# Mutating a nanobody against a bacterial molybdenum cofactor oxidoreductase domain

The target was a bacterial molybdenum cofactor oxidoreductase dimerisation domain-containing protein.

Target sequence: MHIATAWQVKSLITQPESSLEFSTGTPINVRGHAWAGENQIDKVMVSTDFGLQWQETRLIPPSNRYAWFHWEIELTLVNKGYYEIWARASDNTGAAQPFSQPWNPKGYLGNIIHRVPISIVT

Starting nanobody, numbered sequentially along the chain: QVQLVESGGGLVQAGGSLRLSCAASGSSSEYPLEGWYRQAPGKQRELVAAIINGRTTIYADSVKGRFTLSRDNAKNTVYLQMNSLKPEDTAVYYCNVIDSDPYWGQGTQVTVSS

This is the structural model for those sequences.
Amino acid sequence: MHIATAWQVKSLITQPESSLEFSTGTPINVRGHAWAGENQIDKVMVSTDFGLQWQETRLIPPSNRYAWFHWEIELTLVNKGYYEIWARASDNTGAAQPFSQPWNPKGYLGNIIHRVPISIVT
Amino acid sequence: QVQLVESGGGLVQAGGSLRLSCAASGSSSEYPLEGWYRQAPGKQRELVAAIINGRTTIYADSVKGRFTLSRDNAKNTVYLQMNSLKPEDTAVYYCNVIDSDPYWGQGTQVTVSS
Repeated sequence: MHIATAWQVKSLITQPESSLEFSTGTPINVRGHAWAGENQIDKVMVSTDFGLQWQETRLIPPSNRYAWFHWEIELTLVNKGYYEIWARASDNTGAAQPFSQPWNPKGYLGNIIHRVPISIVT
Repeated sequence: QVQLVESGGGLVQAGGSLRLSCAASGSSSEYPLEGWYRQAPGKQRELVAAIINGRTTIYADSVKGRFTLSRDNAKNTVYLQMNSLKPEDTAVYYCNVIDSDPYWGQGTQVTVSS
């Protein structure tokens, strides 16, 4: 069992909403939050191909170190199909959000990567 | 930690069938993603088929209707049944499983001759 001894790095996707449909070639504005507790966010990466390739987002630092970072990226998908937007944050210690986590006897950890399904339908 | 054992590749004539297996030896039987990618010489690796969160199965358009992905939970094994094979299906096929980290198989060659 491995339990982090400090706050764990997190990110969440706040846009788009789950299960939205888009047309091919339509720009998709992807936005979210990230937080690293007492550490500093290094980057938030986004994948639309189930982790094969990742793109770096633009970070927007908070006004104080305890508030959330905001992040954004504009994506365009040119092929029809089912996709998931995956977001993964890392911090200045090299720690990154895990893809899944084992059961934790003190409760569930809420810092796995965030995944939002979308579809490209036309 | 997940160890993957791939099997089932080989040489087959166009119109034929192959069944790929990927047995995951590890602790988890529920994965964010498990499935198959392929890479032909000189091309980018592409998704072929995957089971997402144990519930949603997706296929590349080029294989829909010909390939079927299935899972044997007792064996923690994913199968890719490939029917009506075409020469353009020739590629190295890679098993991919995502648990706490991504894991890739070493690849198995599928060659479809005319």

No assay was performed, and all structures and effects on binding were predicted by a model.

## Round 1: D99V

The starting nanobody, which served as the first reference, had no reliably modelled position on the target, so D99 in its CDR3 had no assignable contacts. With D99V, predicted binding held steady. Exchanging the acid for a small hydrophobic side chain left the binding mode unresolved, and the reference was kept.

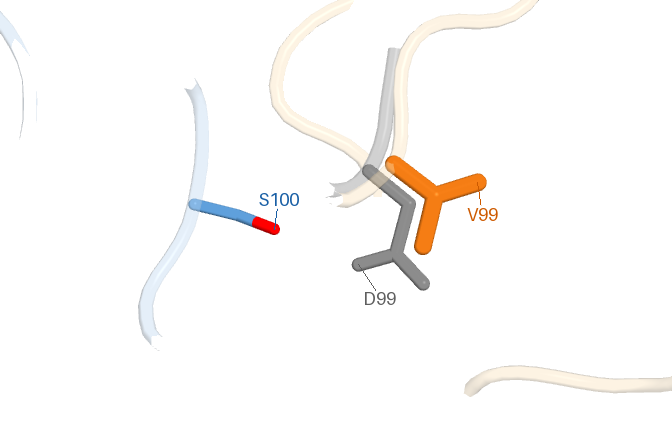
D99V near target S100, with the old side chain in gray, the new one in orange and target residues in blue. These views use one predicted model apiece and draw its polar contacts as dashes; the discussion ignores those that don't recur across predictions.

## Round 2: I58F

Binder I58, in CDR2, likewise had no established partners. Once I58F was made, the predicted interaction was undermined. The aromatic variant could not be placed reliably either, leaving the loss unexplained, and it was dropped.

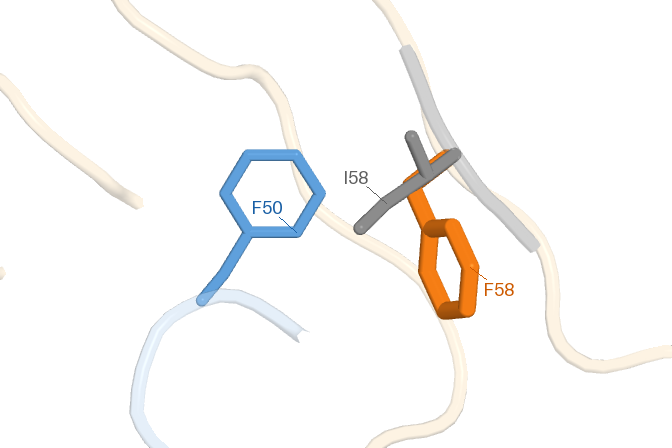
I58F near target F50, with the old binder laid onto the new pose.

## Round 3: N53L

N53L replaced a polar CDR2 residue, whose contacts were unknown, with a hydrophobic one of similar size. The predicted outcome was a loss of affinity. The amide may have been useful, but the complex was too uncertain to show how. N53 was retained.

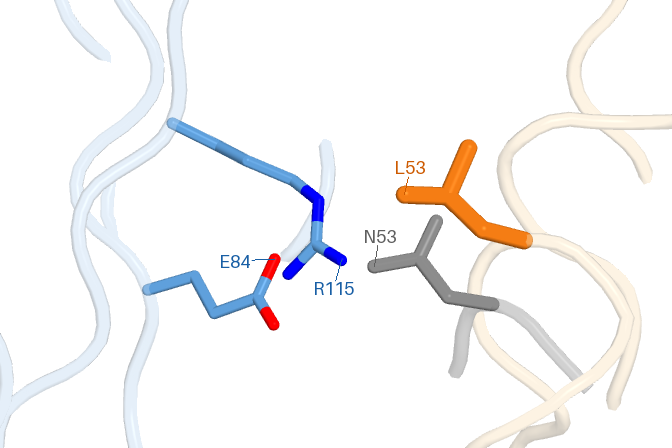
N53L with target E84 and R115.

## Round 4: D99Q/S100Y

Two adjacent CDR3 residues, neither with defined contacts, were changed together. D99Q/S100Y neither helped nor hurt predicted binding. Removing a charge and adding an aromatic ring produced no settled binding mode, and the reference stood.

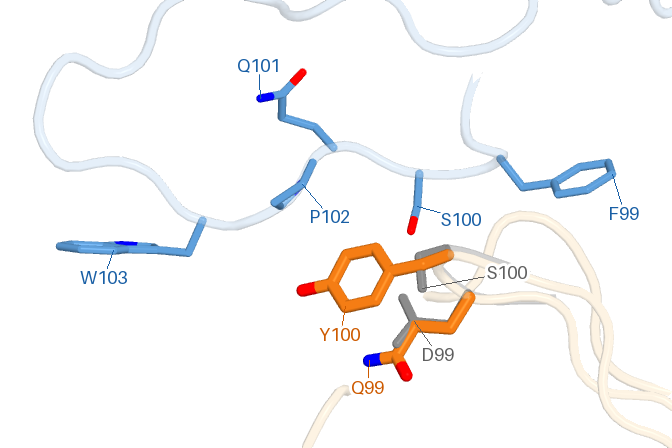
D99Q/S100Y beside target F99, S100, Q101, P102 and W103.

## Round 5: L33W

L33W enlarged a hydrophobic CDR1 residue that had no known partners. The consequence was weaker predicted binding. The indole may have been too bulky, although no dependable structure supported this, and leucine was kept.

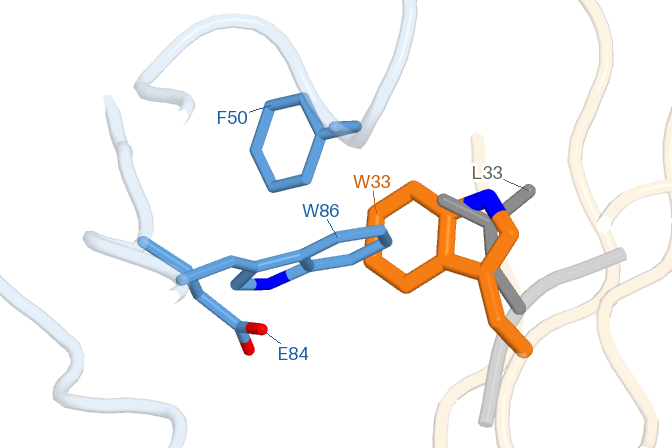
L33W with target F50, E84 and W86.

## Round 6: S100P

Binder S100, still without assignable contacts, was changed to proline. In the S100P variant, predicted recognition of the target was poorer, and the mutation was discarded. The placement remained uncertain, but proline restricts the backbone and lacks an amide hydrogen, either of which might have disadvantaged CDR3.

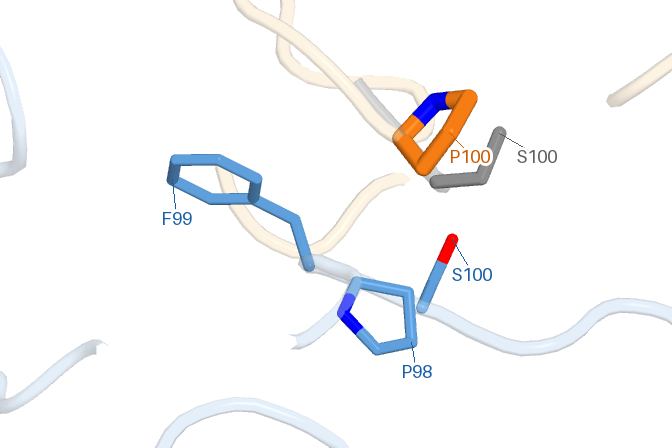
S100P near target P98, F99 and S100.

## Round 7: S100A

The same serine, its partners unknown, was next reduced to alanine. With S100A, binding was unchanged according to the model, and the reference was retained. No clear binding mode emerged, but tolerance of alanine suggested that proline's cost lay in the backbone rather than in the lost hydroxyl.

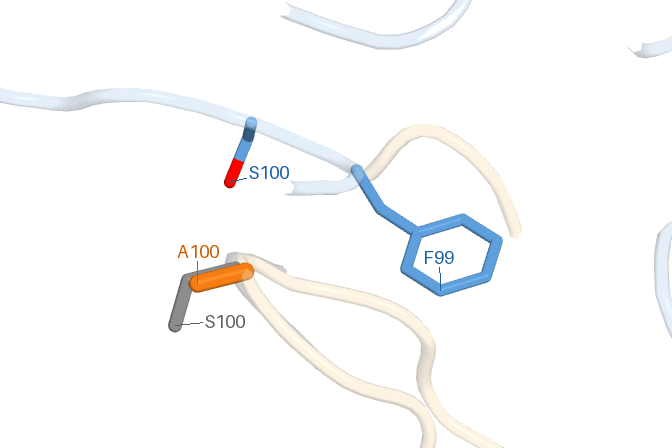
S100A near target F99 and S100.

## Round 8: P32I

Binder P32, in CDR1, had no defined contacts in the reference. Once P32I was made, the predicted interaction was strengthened. The nanobody now took up a credible position, with I32 against target F99 and R115. The branched hydrocarbon probably gave the aromatic ring of F99 a good partner, and removing proline may also have relaxed the loop. This variant became the reference.

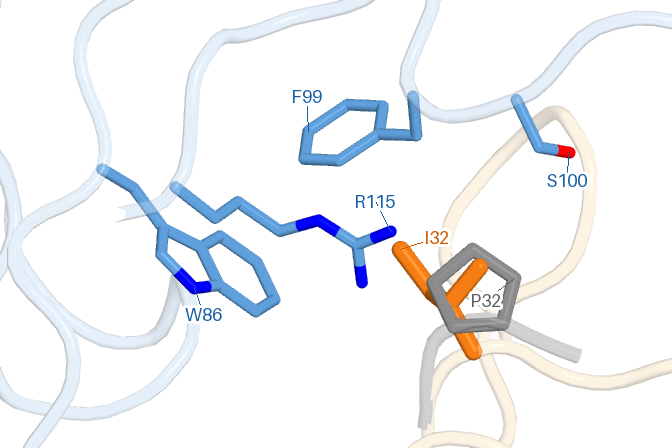
P32I with target W86, F99, S100 and R115.

## Round 9: N53D

In the reference, binder N53 formed a hydrogen bond with target R115. The predicted outcome of N53D was a gain of affinity. D53 formed a salt bridge with R115, while binder I32 lost its contact with that arginine. Adding a complementary charge without changing side-chain size likely explained the gain, and a polar partner here also fitted the earlier loss with leucine. N53D was carried forward.

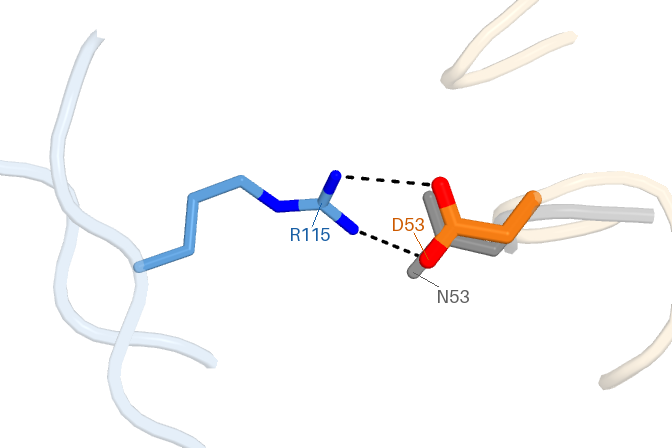
N53D with target R115.

## Round 10: I58E

Binder I58 rested against target F50 and Y82. I58E hurt predicted binding. E58 kept the contact with Y82 but not with F50, and a new contact between binder I52 and Y82 did not compensate. A carboxylate was probably a poor match for this aromatic surface, and I58 was retained.

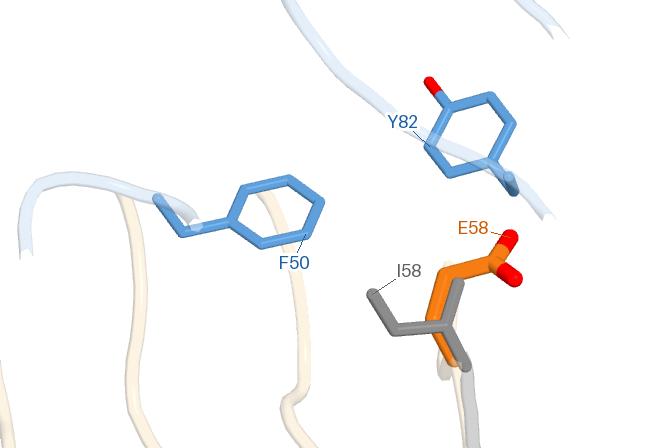
I58E with target F50 and Y82.

## Round 11: D53G

D53G removed the binder side chain that formed the salt bridge with target R115. The consequence was weaker predicted binding. G53 made no persistent contact with the target, supporting the inference that the charge pair mattered, although added loop flexibility may have contributed. The reference kept D53.

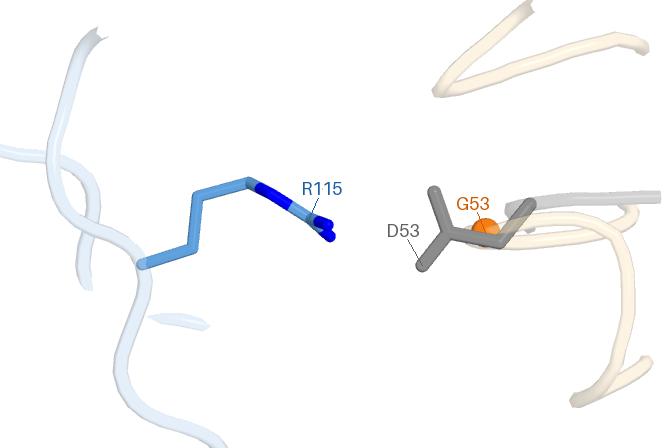
D53G with target R115.

## Round 12: I52L/T56K

In CDR2, binder I52 touched target F50, whereas T56 had no consistent partner. In the I52L/T56K variant, predicted recognition was better. Binder L52 reached both F50 and Y82, and K56 also lay against Y82, plausibly through the hydrocarbon part of its long side chain. Fuller coverage of the tyrosine may have produced the gain, but neither mutation could be credited alone. Both entered the reference.

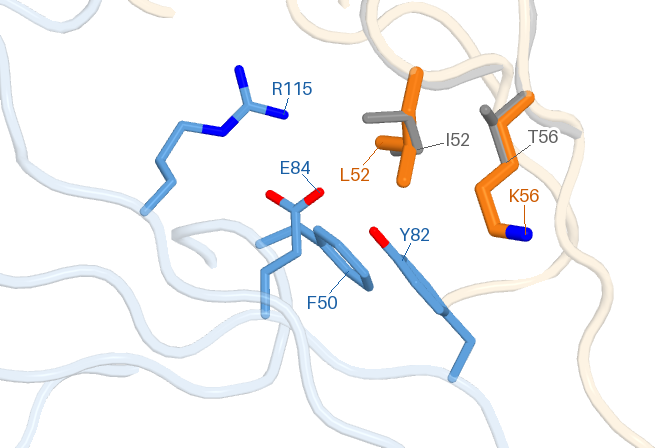
I52L/T56K with target F50, Y82, E84 and R115.

## Round 13: I98L

Binder I98, in CDR3, lay against target W86 and F99. With I98L, modelled binding held steady. L98 met the same aromatic residues, although binder P102 lost contact with F99. The site appeared to accept either aliphatic shape, and the reference was unchanged.

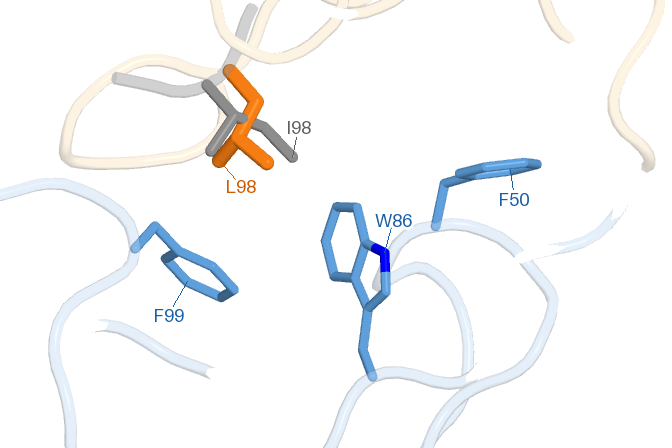
I98L with target F50, W86 and F99.

## Round 14: L52N/D99N

Binder L52 contacted target F50 and Y82, and binder D99 was hydrogen-bonded through the backbone to target S100. Once L52N/D99N was made, the predicted interaction was severely undermined. N52 gave up both aromatic contacts for a hydrogen bond with target E84, while N99 kept the backbone bonds. Lost hydrophobic packing at position 52 was therefore the likelier cause, though the mutations were not separated. Neither was kept.

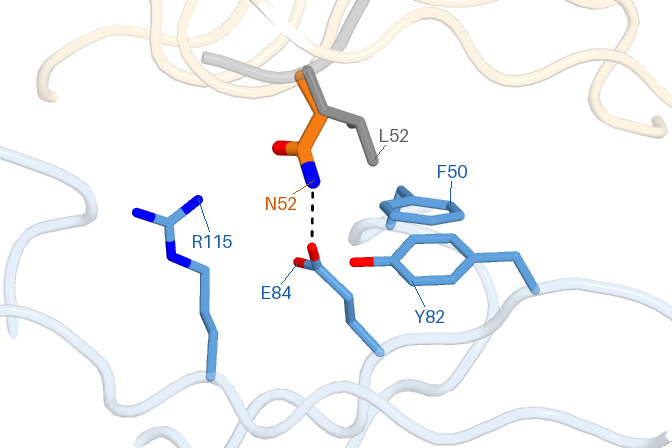
L52N with target F50, Y82, E84 and R115.

## Round 15: K56F/I58H

Binder K56 touched target Y82, and I58 touched both F50 and Y82. The predicted outcome of K56F/I58H was a large loss of affinity. F56 had no lasting contact with the target, and H58 retained only Y82. The rigid rings may have fitted this surface less well than the side chains they replaced, but their separate costs could not be read from this pair, which was rejected.

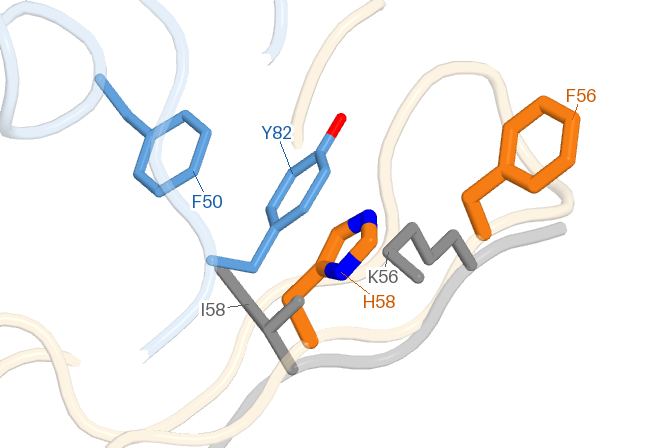
K56F/I58H with target F50 and Y82.

## Round 16: L52T/I98K

Binder L52 covered target F50 and Y82, while I98 covered W86 and F99. L52T/I98K hurt predicted binding severely, and the model could no longer place the nanobody reliably. Introducing a small polar residue and a charged one probably disrupted both hydrophobic contact areas, although the share of each was unknown. The reference stood.

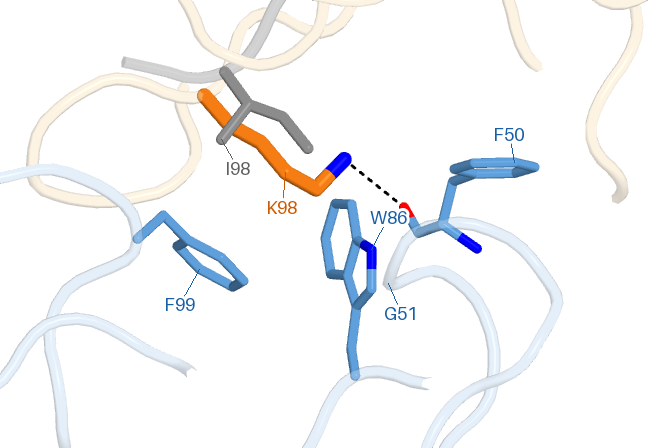
I98K with target F50, G51, W86 and F99.

## Round 17: I58H

Binder I58, which bridged target F50 and Y82, was changed to histidine alone. The consequence was weaker predicted binding, and the mutation was dropped. H58 still touched both residues, so the contacts did not explain the loss; a flat, polar ring may simply have packed less well. The decline was smaller than with K56F/I58H, suggesting that K56F had added a cost in that pair.

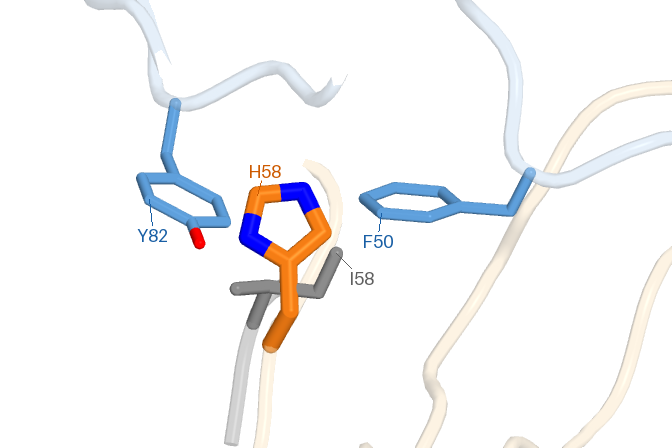
I58H with target F50 and Y82.

## Round 18: I58R

The same isoleucine, against target F50 and Y82, was replaced with arginine. In the I58R variant, predicted recognition was poorer. R58 touched only Y82, and binder I32 lost a contact with target W86. Since both charges, histidine and, in the starting design, phenylalanine had all fared worse, the position seemed to prefer a compact aliphatic side chain. I58 was kept.

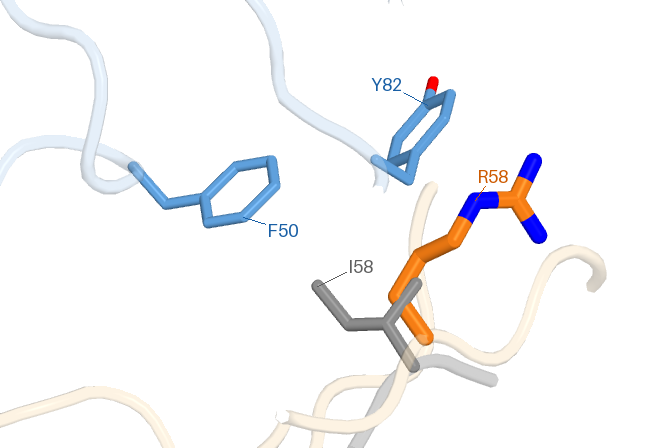
I58R with target F50 and Y82.

## Round 19: L52I/S100T

Binder L52 contacted target F50 and Y82, and binder S100 made backbone hydrogen bonds with target F99 and S100. With L52I/S100T, binding held steady according to the model. I52 touched only F50, while T100 preserved the hydrogen bonds and added a contact with target P102. Either both mutations were near neutral or their effects offset each other. The reference was retained.

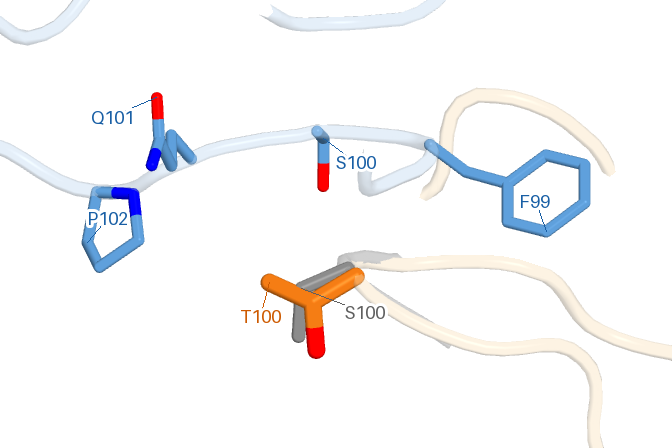
S100T with target F99, S100, Q101 and P102.

## The resulting design

The best design carried P32I/I52L/N53D/T56K. Its predicted binding was far better than that of the starting nanobody, although the modelled interface was only moderately certain.

Final sequence: QVQLVESGGGLVQAGGSLRLSCAASGSSSEYILEGWYRQAPGKQRELVAAILDGRKTIYADSVKGRFTLSRDNAKNTVYLQMNSLKPEDTAVYYCNVIDSDPYWGQGTQVTVSS

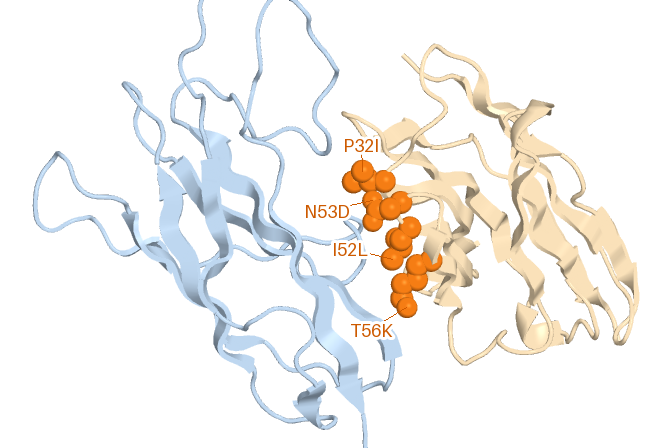
The final complex, with the target in pale blue, the binder in pale orange and the side chains that differ from the start as orange spheres.

## What the target wants from a binder

The predictions favored aliphatic side chains against the target's aromatic residues. Target W86 and F99 were covered by binder I32 and I98, with leucine equally acceptable at 98. Target F50 and Y82 were bridged by binder L52 and I58, and K56 added a contact with Y82. Isoleucine appeared workable at 52 and outperformed every replacement tried at 58.

Among polar interactions, the predictions favored aspartate at binder position 53, paired with target R115 despite the nearby like charge of target E84. Binder positions 99 and 100 bonded to target F99 and S100 through the backbone and seemed tolerant of several side chains, though most were tested before a binding mode had emerged.

Other binder residues completed the modelled interface. L33 and L47 met target F50, and P102 met target F99. Framework residues Y37, R45 and W104 gathered around target L52, with Y37 also hydrogen-bonded to the backbone of target D49. Of these, only L33 was mutated.

The predictions disfavored charged or ring-shaped side chains at binder position 58, glycine or leucine at 53 and, in the starting design, tryptophan at 33 or proline at 100. The largest predicted losses came from paired mutations that placed polar residues at 52, lysine at 98 or phenylalanine at 56, each of which coincided with lost packing against the target's aromatic surface.